Substitutions in a nanobody against a DUF465 protein

The target was a DUF465 domain-containing protein from Desulfarculaceae.

Target sequence: MEQQDLALLERLVAENDELAQLWKQHQELETALEGFNHRVYLSSEEQLERKRLQKIKLAGRDRIEAILAEHRRQNGQDR

Starting nanobody, numbered sequentially like the target: QVQLQESGGGLVQAGDSLRLSCAASGRTFSIFGMGWFRQAPGKEREFVAASASKTYYADSVKGRFTISRNNAKNTVYLQMNSLKPEDTAVYYCVASLIVVLSPSDFLSEFSYWGQGTQVTVSS

Computed backbone of the complex, before any changes:
């Protein structure tokens, strides 16, 4: 995520409940996925869960980016 | 690893009421919607009601069923009034980890499902 996007995101989470919830979920998923990265072995079930969480994280990031892009379209006329 | 547990099902007579509950537990990520689907024997699973960005109802249950949600407890409730024999089904709780903009968004791979609770409505 671009530095410019992160700054906008941090400002907008105070006024957009969906965005705040998406950002919270992103951080929760980062923590969970990092836990898998410290494991020597994962069961077949754990490997499936890791992959599923990666896909959920991607979907949430895409939604965050869509919200930011719409905000810029509405407010980014000066650039 | 979201786990969903339904409760409140049972056998009742036509015209009776039931209240279903579903609680999410385990490693909880943000949940964007919770709701209910049902499946009668030999039929496909069908949407019933959901609490998400909006409240959604299937046409067959509007005015008879009311959904509510307690976000602090990650719990959804379905109040079923004026029950009919055609409401007989296994009722499945669903929770979505992605944004829900329509009931079909619950059918993605990003949803968790309960094991179901039987509701039987006799004449």
């Amino acid at each position: 995520m671009e530095q410019q996007d992160l700054a906008l995101l941090e400002r907008l989470v105070a006024e957009n409940d969906e965005l705040a919830q998406l950002w919270k979920q992103h951080q929760e998923l980062e923590t969970a996925l990092e836990g898998f990265n410290h494991r020597v072995y994962l069961s077949s079930e754990e490997q499936l869960e890791r992959k599923r969480l990666q896909k959920i994280k991607l979907a949430g990031r895409d939604r965050i980016e869509a919200i930011l892009a719409e905000h810029r379209r509405q407010n980014g006329q000066d650039r | 690893q979201v786990q969903l547990q339904e409760s409140g099902g049972g056998l009742v007579q036509a015209g009776d009421s039931l209240r279903l509950s579903c609680a999410a537990s385990g490693r909880t990520f943000s949940i964007f919607g919770m709701g209910w689907f049902r499946q009668a024997p030999g039929k496909e699973r069908e949407f019933v009601a959901a609490s998400a960005s909006k409240t959604y109802y299937a046409d067959s249950v509007k005015g008879r069923f009311t959904i509510s949600r307690n976000n602090a407890k990650n719990t959804v409730y379905l109040q079923m009034n004026s029950l009919k024999p055609e409401d007989t089904a296994v009722y499945y709780c669903v929770a979505s980890l992605i944004v829900v903009l329509s009931p079909s968004d619950f059918l993605s791979e990003f949803s968790y499902w309960g094991q179901g609770t039987q509701v039987t409505v006799s004449s």

Every structure and binding effect described here was predicted by computation, not measured.

The first candidate made F29I and S30K in the binder's CDR1. F29 had rested against the target's E28, L29, A32 and L53, while the S30 backbone hydrogen-bonded to target Q25 and E28. Versus the starting design, our initial reference, it was predicted to bind worse. No reliable pose emerged, but losing a broad ring or crowding in a long lysine could have hurt.

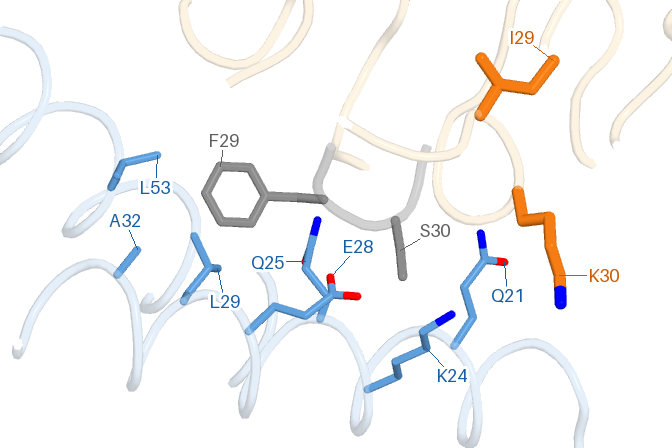
F29I and S30K overlaid on the reference pose near target Q25, E28, L29 and L53, with old side chains gray, new ones orange and target residues blue. The close-ups each come from a single predicted structure, whose polar contacts are dashed; the discussion ignores those that don't recur across predictions.

Next came I31L in CDR1 and S111P in CDR3, where the binder's backbone had hydrogen-bonded to target Q21 and R52, respectively. The computed effect on binding was a reduction. The complex could not be modelled confidently; proline, which lacks an amide hydrogen and restricts the backbone, may have disturbed CDR3.

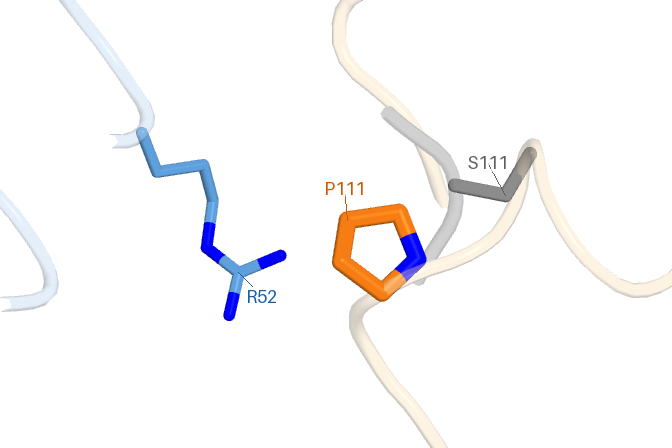
S111P beside target R52.

L97H and Y112W both altered CDR3. L97 had touched target I56 and made a backbone hydrogen bond to Q25, and Y112 had hydrogen-bonded to target E49 and R52. Once they were introduced, the predicted interaction weakened. The pose was uncertain, though histidine may suit a hydrophobic neighbor poorly, and tryptophan lacks tyrosine's hydroxyl.

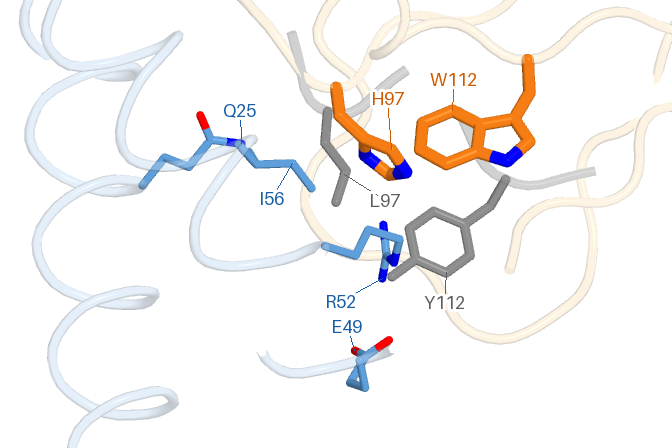
L97H and Y112W with target Q25, E49, R52 and I56.

F29M replaced the ring lying on target L29 and L53, while S111Y enlarged the serine whose backbone held target R52. Against the reference, this pair was expected to bind worse. Without a dependable pose, neither substitution could be singled out.

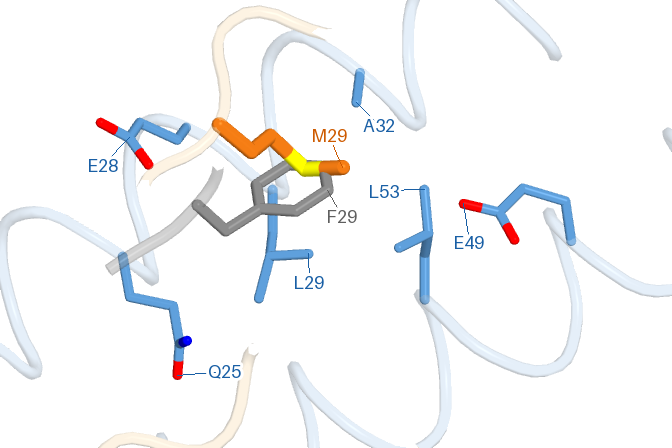
F29M near target E28, L29, A32 and L53.

I31S changed the residue bonded to target Q21, and F110Q removed a CDR3 ring from target K55 and I56. The effect on modelled binding was a decline. Placement was again unclear, but both substitutions made hydrophobic side chains polar, plausibly sacrificing packing.

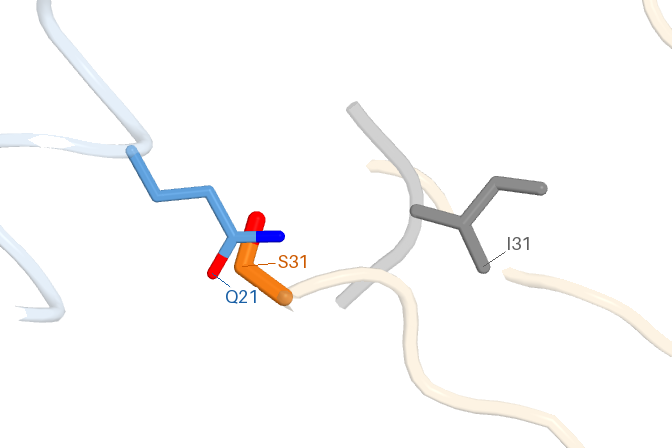
I31S overlaid on the reference pose beside target Q21.

S53V in CDR2 and L101E in CDR3 changed residues that had no consistent contact with the target. With both in place, the predicted interaction strengthened, and this candidate became the reference. E101 formed a salt bridge with target R63, while V53 still made no stable contact. The charge pair was the likelier explanation, although the substitutions were not tested separately.

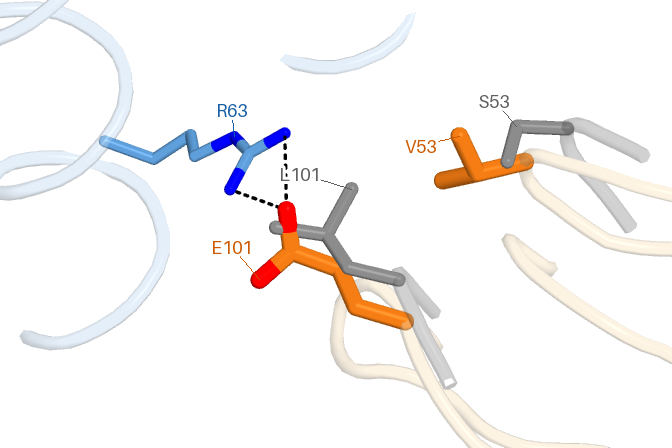
L101E and S53V, with target R63.

The next candidate combined I31V, at the backbone bond to target Q21, with A52G in CDR2, where alanine had made no lasting contact. Versus the new reference, it was predicted to bind worse. No trustworthy pose was found, though glycine might have loosened CDR2.

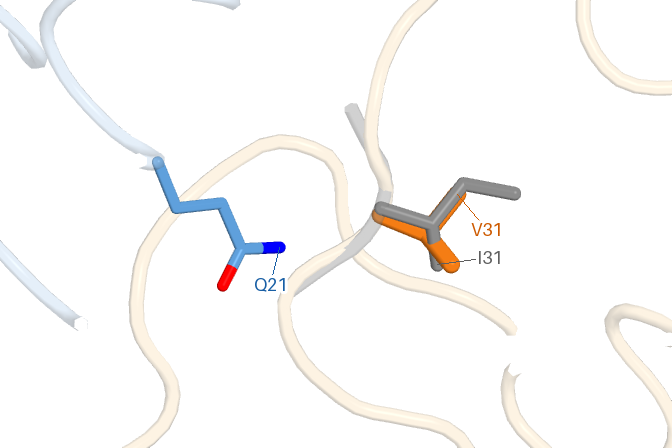
I31V beside target Q21.

I31V was then paired with F32M in CDR1, where the ring had lain against target Q21, L22 and Q25. The computed effect on binding was a large improvement, and both substitutions were carried into the reference. V31 kept the backbone bond, M32 touched the same residues as the ring had, and the binder's framework residue N71 gained contact with target Q21. Flexible methionine may have let the loop settle more snugly against the helix. The contrast with the previous candidate pointed toward F32M, but A52G could have masked a benefit from valine there.

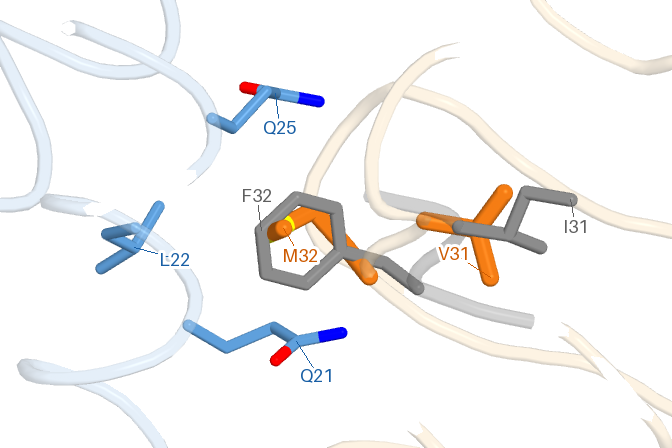
F32M and I31V with target Q21, L22 and Q25.

S30A removed a hydroxyl that, in this reference, hydrogen-bonded to target E28, and M32F restored the ring beside target Q21, L22 and Q25. Once these were introduced, the predicted interaction weakened sharply, with no convincing pose. That fitted a role for the hydroxyl, the methionine or both.

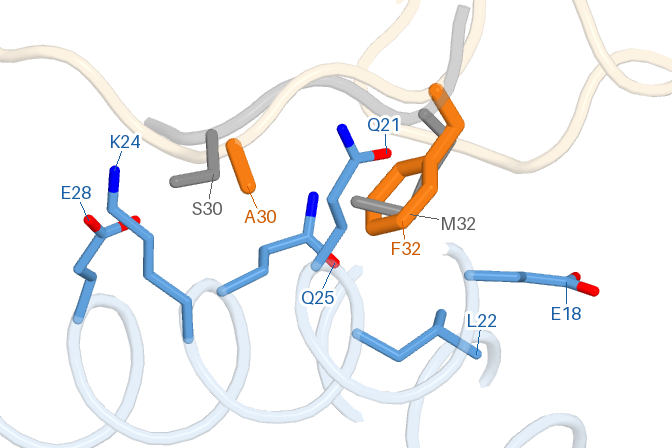
S30A and M32F near target Q21, L22, Q25 and E28.

F29P replaced the ring spanning target E28, L29, A32 and L53, and E101Y replaced the acid paired with target R63. Relative to the reference, the candidate was expected to bind worse. P29 reached only L29, and Y101 leaned on R63 without a salt bridge. Lost packing and lost charge pairing probably both mattered.

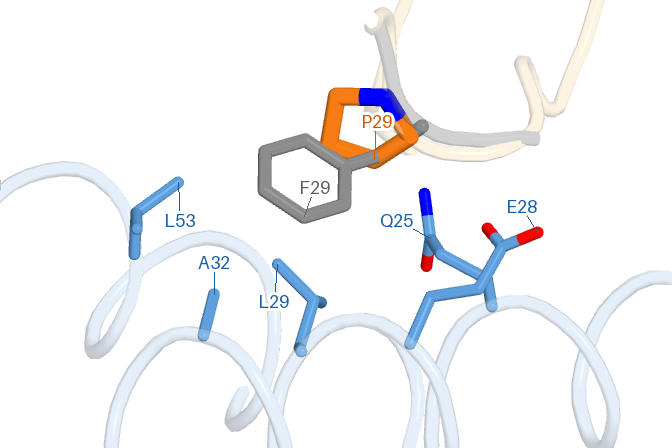
F29P with target E28, L29, A32 and L53.

V53A shortened a residue that grazed target E18, while F110M replaced the ring now nestled against target R52, K55 and I56. The effect on modelled binding was a large reduction. A53 made no consistent contact, M110 lost R52, and the binder's E101 lost its salt bridge to target R63. A less well supported CDR3 could explain that distant loss.

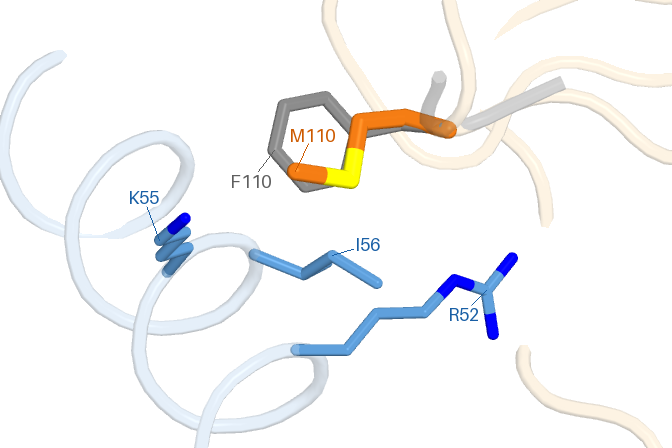
F110M with target R52, K55 and I56.

F29Y added a hydroxyl to the ring beside target E28 and L29, and F110L put leucine in place of the ring on target R52, K55 and I56. With these substitutions, the predicted interaction became much weaker. Y29 kept L29, A32 and L53 but lost E28, and L110 only brushed R52 and I56. Hydrophobicity alone seemed insufficient at 110.

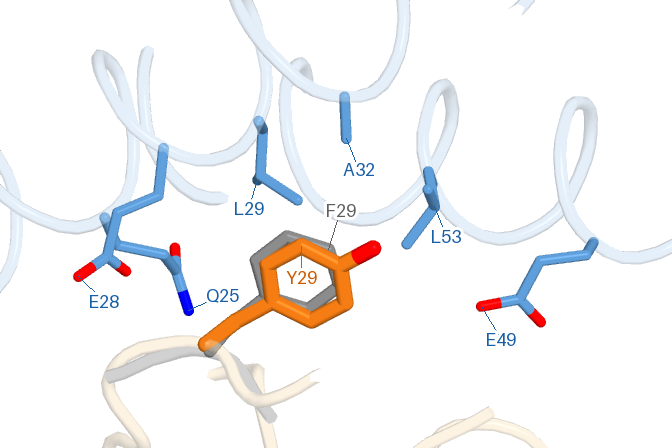
F29Y with target E28, L29, A32 and L53.

L97F enlarged the residue contacting target Q25 and I56, and Y112F removed the hydroxyl from the tyrosine bonded to target R52. Versus the reference, this pair was computed to bind far worse. F97 kept leucine's contacts, but F112 merely rested against R52, and the binder's V31 lost its backbone bond to target Q21. The missing hydroxyl and a shift caused by extra bulk were both plausible causes.

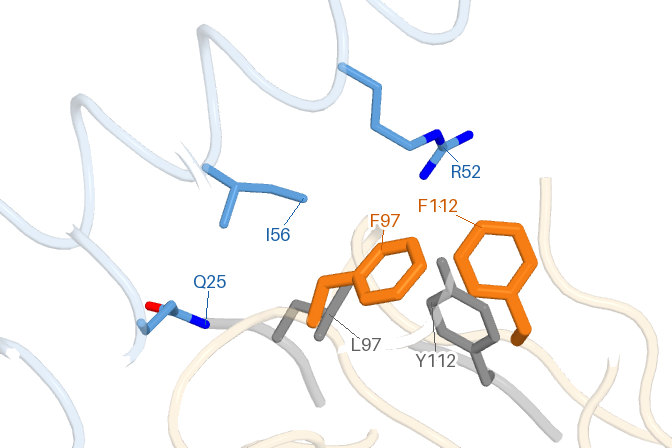
L97F and Y112F with target Q25, R52 and I56.

F29Y returned alongside F110N, changing the rings on target L29 and L53 and on target R52, K55 and I56. The predicted effect on binding was a steep drop. The pose was unresolved, but small, polar asparagine probably could not cover the surface that phenylalanine had.

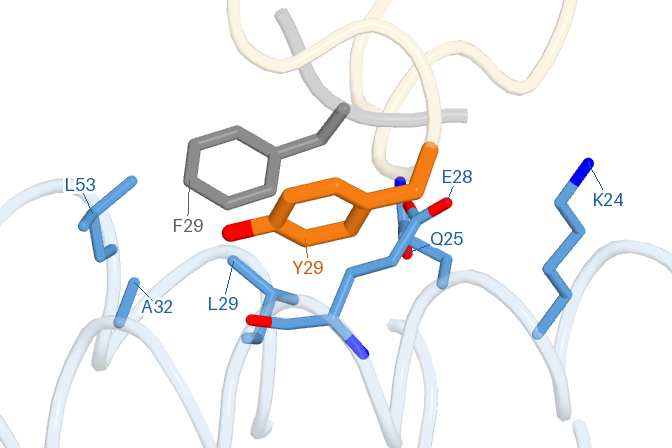
F29Y overlaid on the reference pose near target E28, L29, A32 and L53.

F29H put a polar ring at the position facing target L29 and L53, and V53I lengthened the binder residue skimming target E18. Once they were made, the modelled interaction weakened greatly. No pose was credible, though histidine may have matched those leucines poorly.

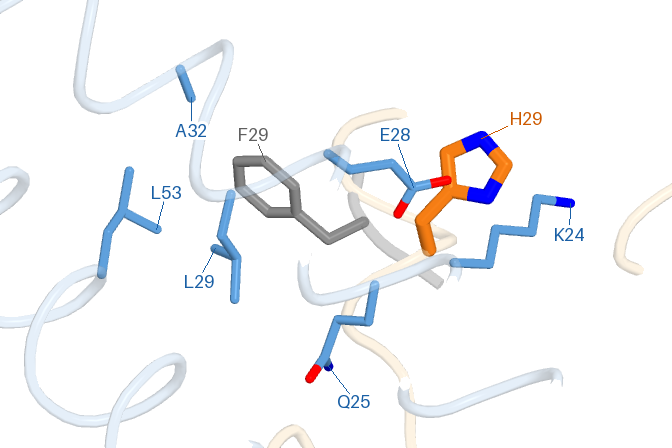
F29H overlaid on the reference pose near target L29, A32 and L53.

V31G stripped the side chain from the residue bonded to target Q21, and I98V trimmed a CDR3 residue in faint contact with target A59. Against the reference, the candidate was expected to bind far worse, and it could not be placed reliably. The old contacts explained little, although glycine may have made CDR1 too mobile.

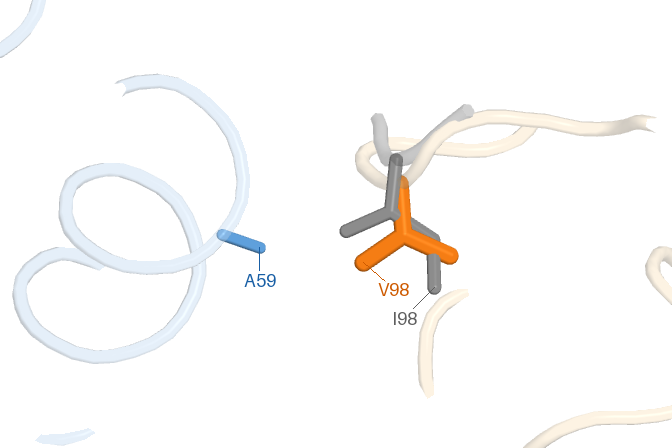
I98V overlaid on the reference pose beside target A59.

S30T added a methyl to the serine bonded to target Q25 and E28, while E109D shortened the CDR3 glutamate paired with target K55. The computed effect on binding was roughly neutral, and the reference stayed. T30 preserved the hydrogen bonds and also touched Q21; D109 lost the salt bridge but made a backbone bond to R52. Retaining a hydroxyl probably helped, though gains and losses may have cancelled.

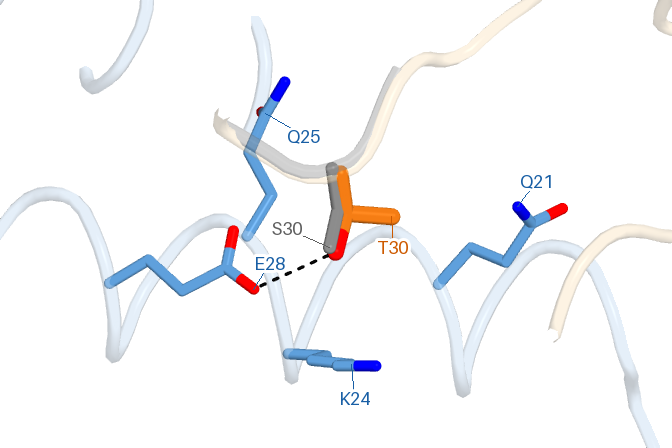
S30T with target Q21, Q25 and E28.

F29P was also tried with F110Y, altering the rings on target E28, L29, A32 and L53 and on target R52, K55 and I56. With both introduced, the predicted interaction weakened substantially. Y110 kept phenylalanine's contacts, whereas P29 again reached only L29. That made proline the more visible suspect, without clearing tyrosine.

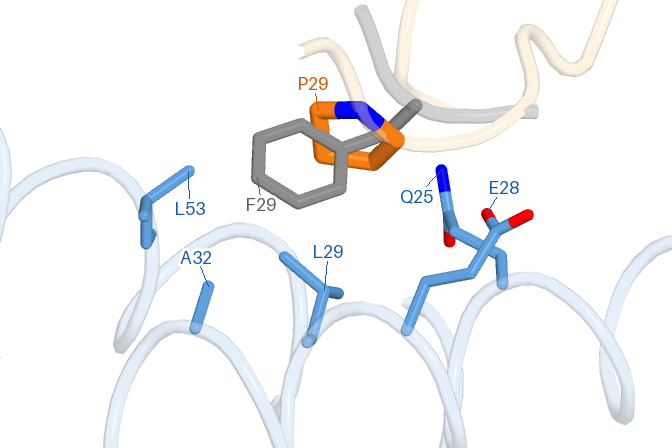
F29P beside target E28, L29, A32 and L53.

The best design overall carried I31V, F32M, S53V and L101E. It was predicted to bind far better than the starting nanobody, with moderate confidence in its interface.

Final sequence: QVQLQESGGGLVQAGDSLRLSCAASGRTFSVMGMGWFRQAPGKEREFVAASAVKTYYADSVKGRFTISRNNAKNTVYLQMNSLKPEDTAVYYCVASLIVVESPSDFLSEFSYWGQGTQVTVSS

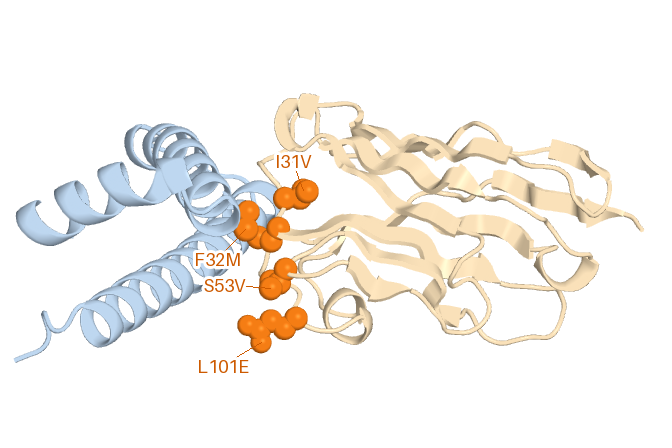
The final complex, with the target pale blue, the binder pale orange and side chains that differ from the start as orange spheres.

Against this helical surface, the predictions favored phenylalanine at binder position 29, covering target E28, L29, A32 and L53, and at 110, against target R52, K55 and I56. Every candidate replacing either ring fared worse, though always with a second substitution. In CDR1, they favored a small hydroxyl-bearing residue at 30 for target E28, and valine at 31 together with methionine at 32 around target Q21, L22 and Q25.

In CDR3, the predictions favored leucine at 97 by target Q25 and I56, glutamate at 101 for target R63, and tyrosine at 112 to hydrogen-bond with target R52. Glutamate at 109 paired with target K55, although aspartate was tolerated alongside S30T. The choices to avoid, on this computed evidence, were proline or glycine at the loop positions tested, rings at 97, polar replacements for the two phenylalanines, and loss of the hydroxyl at 30 or 112.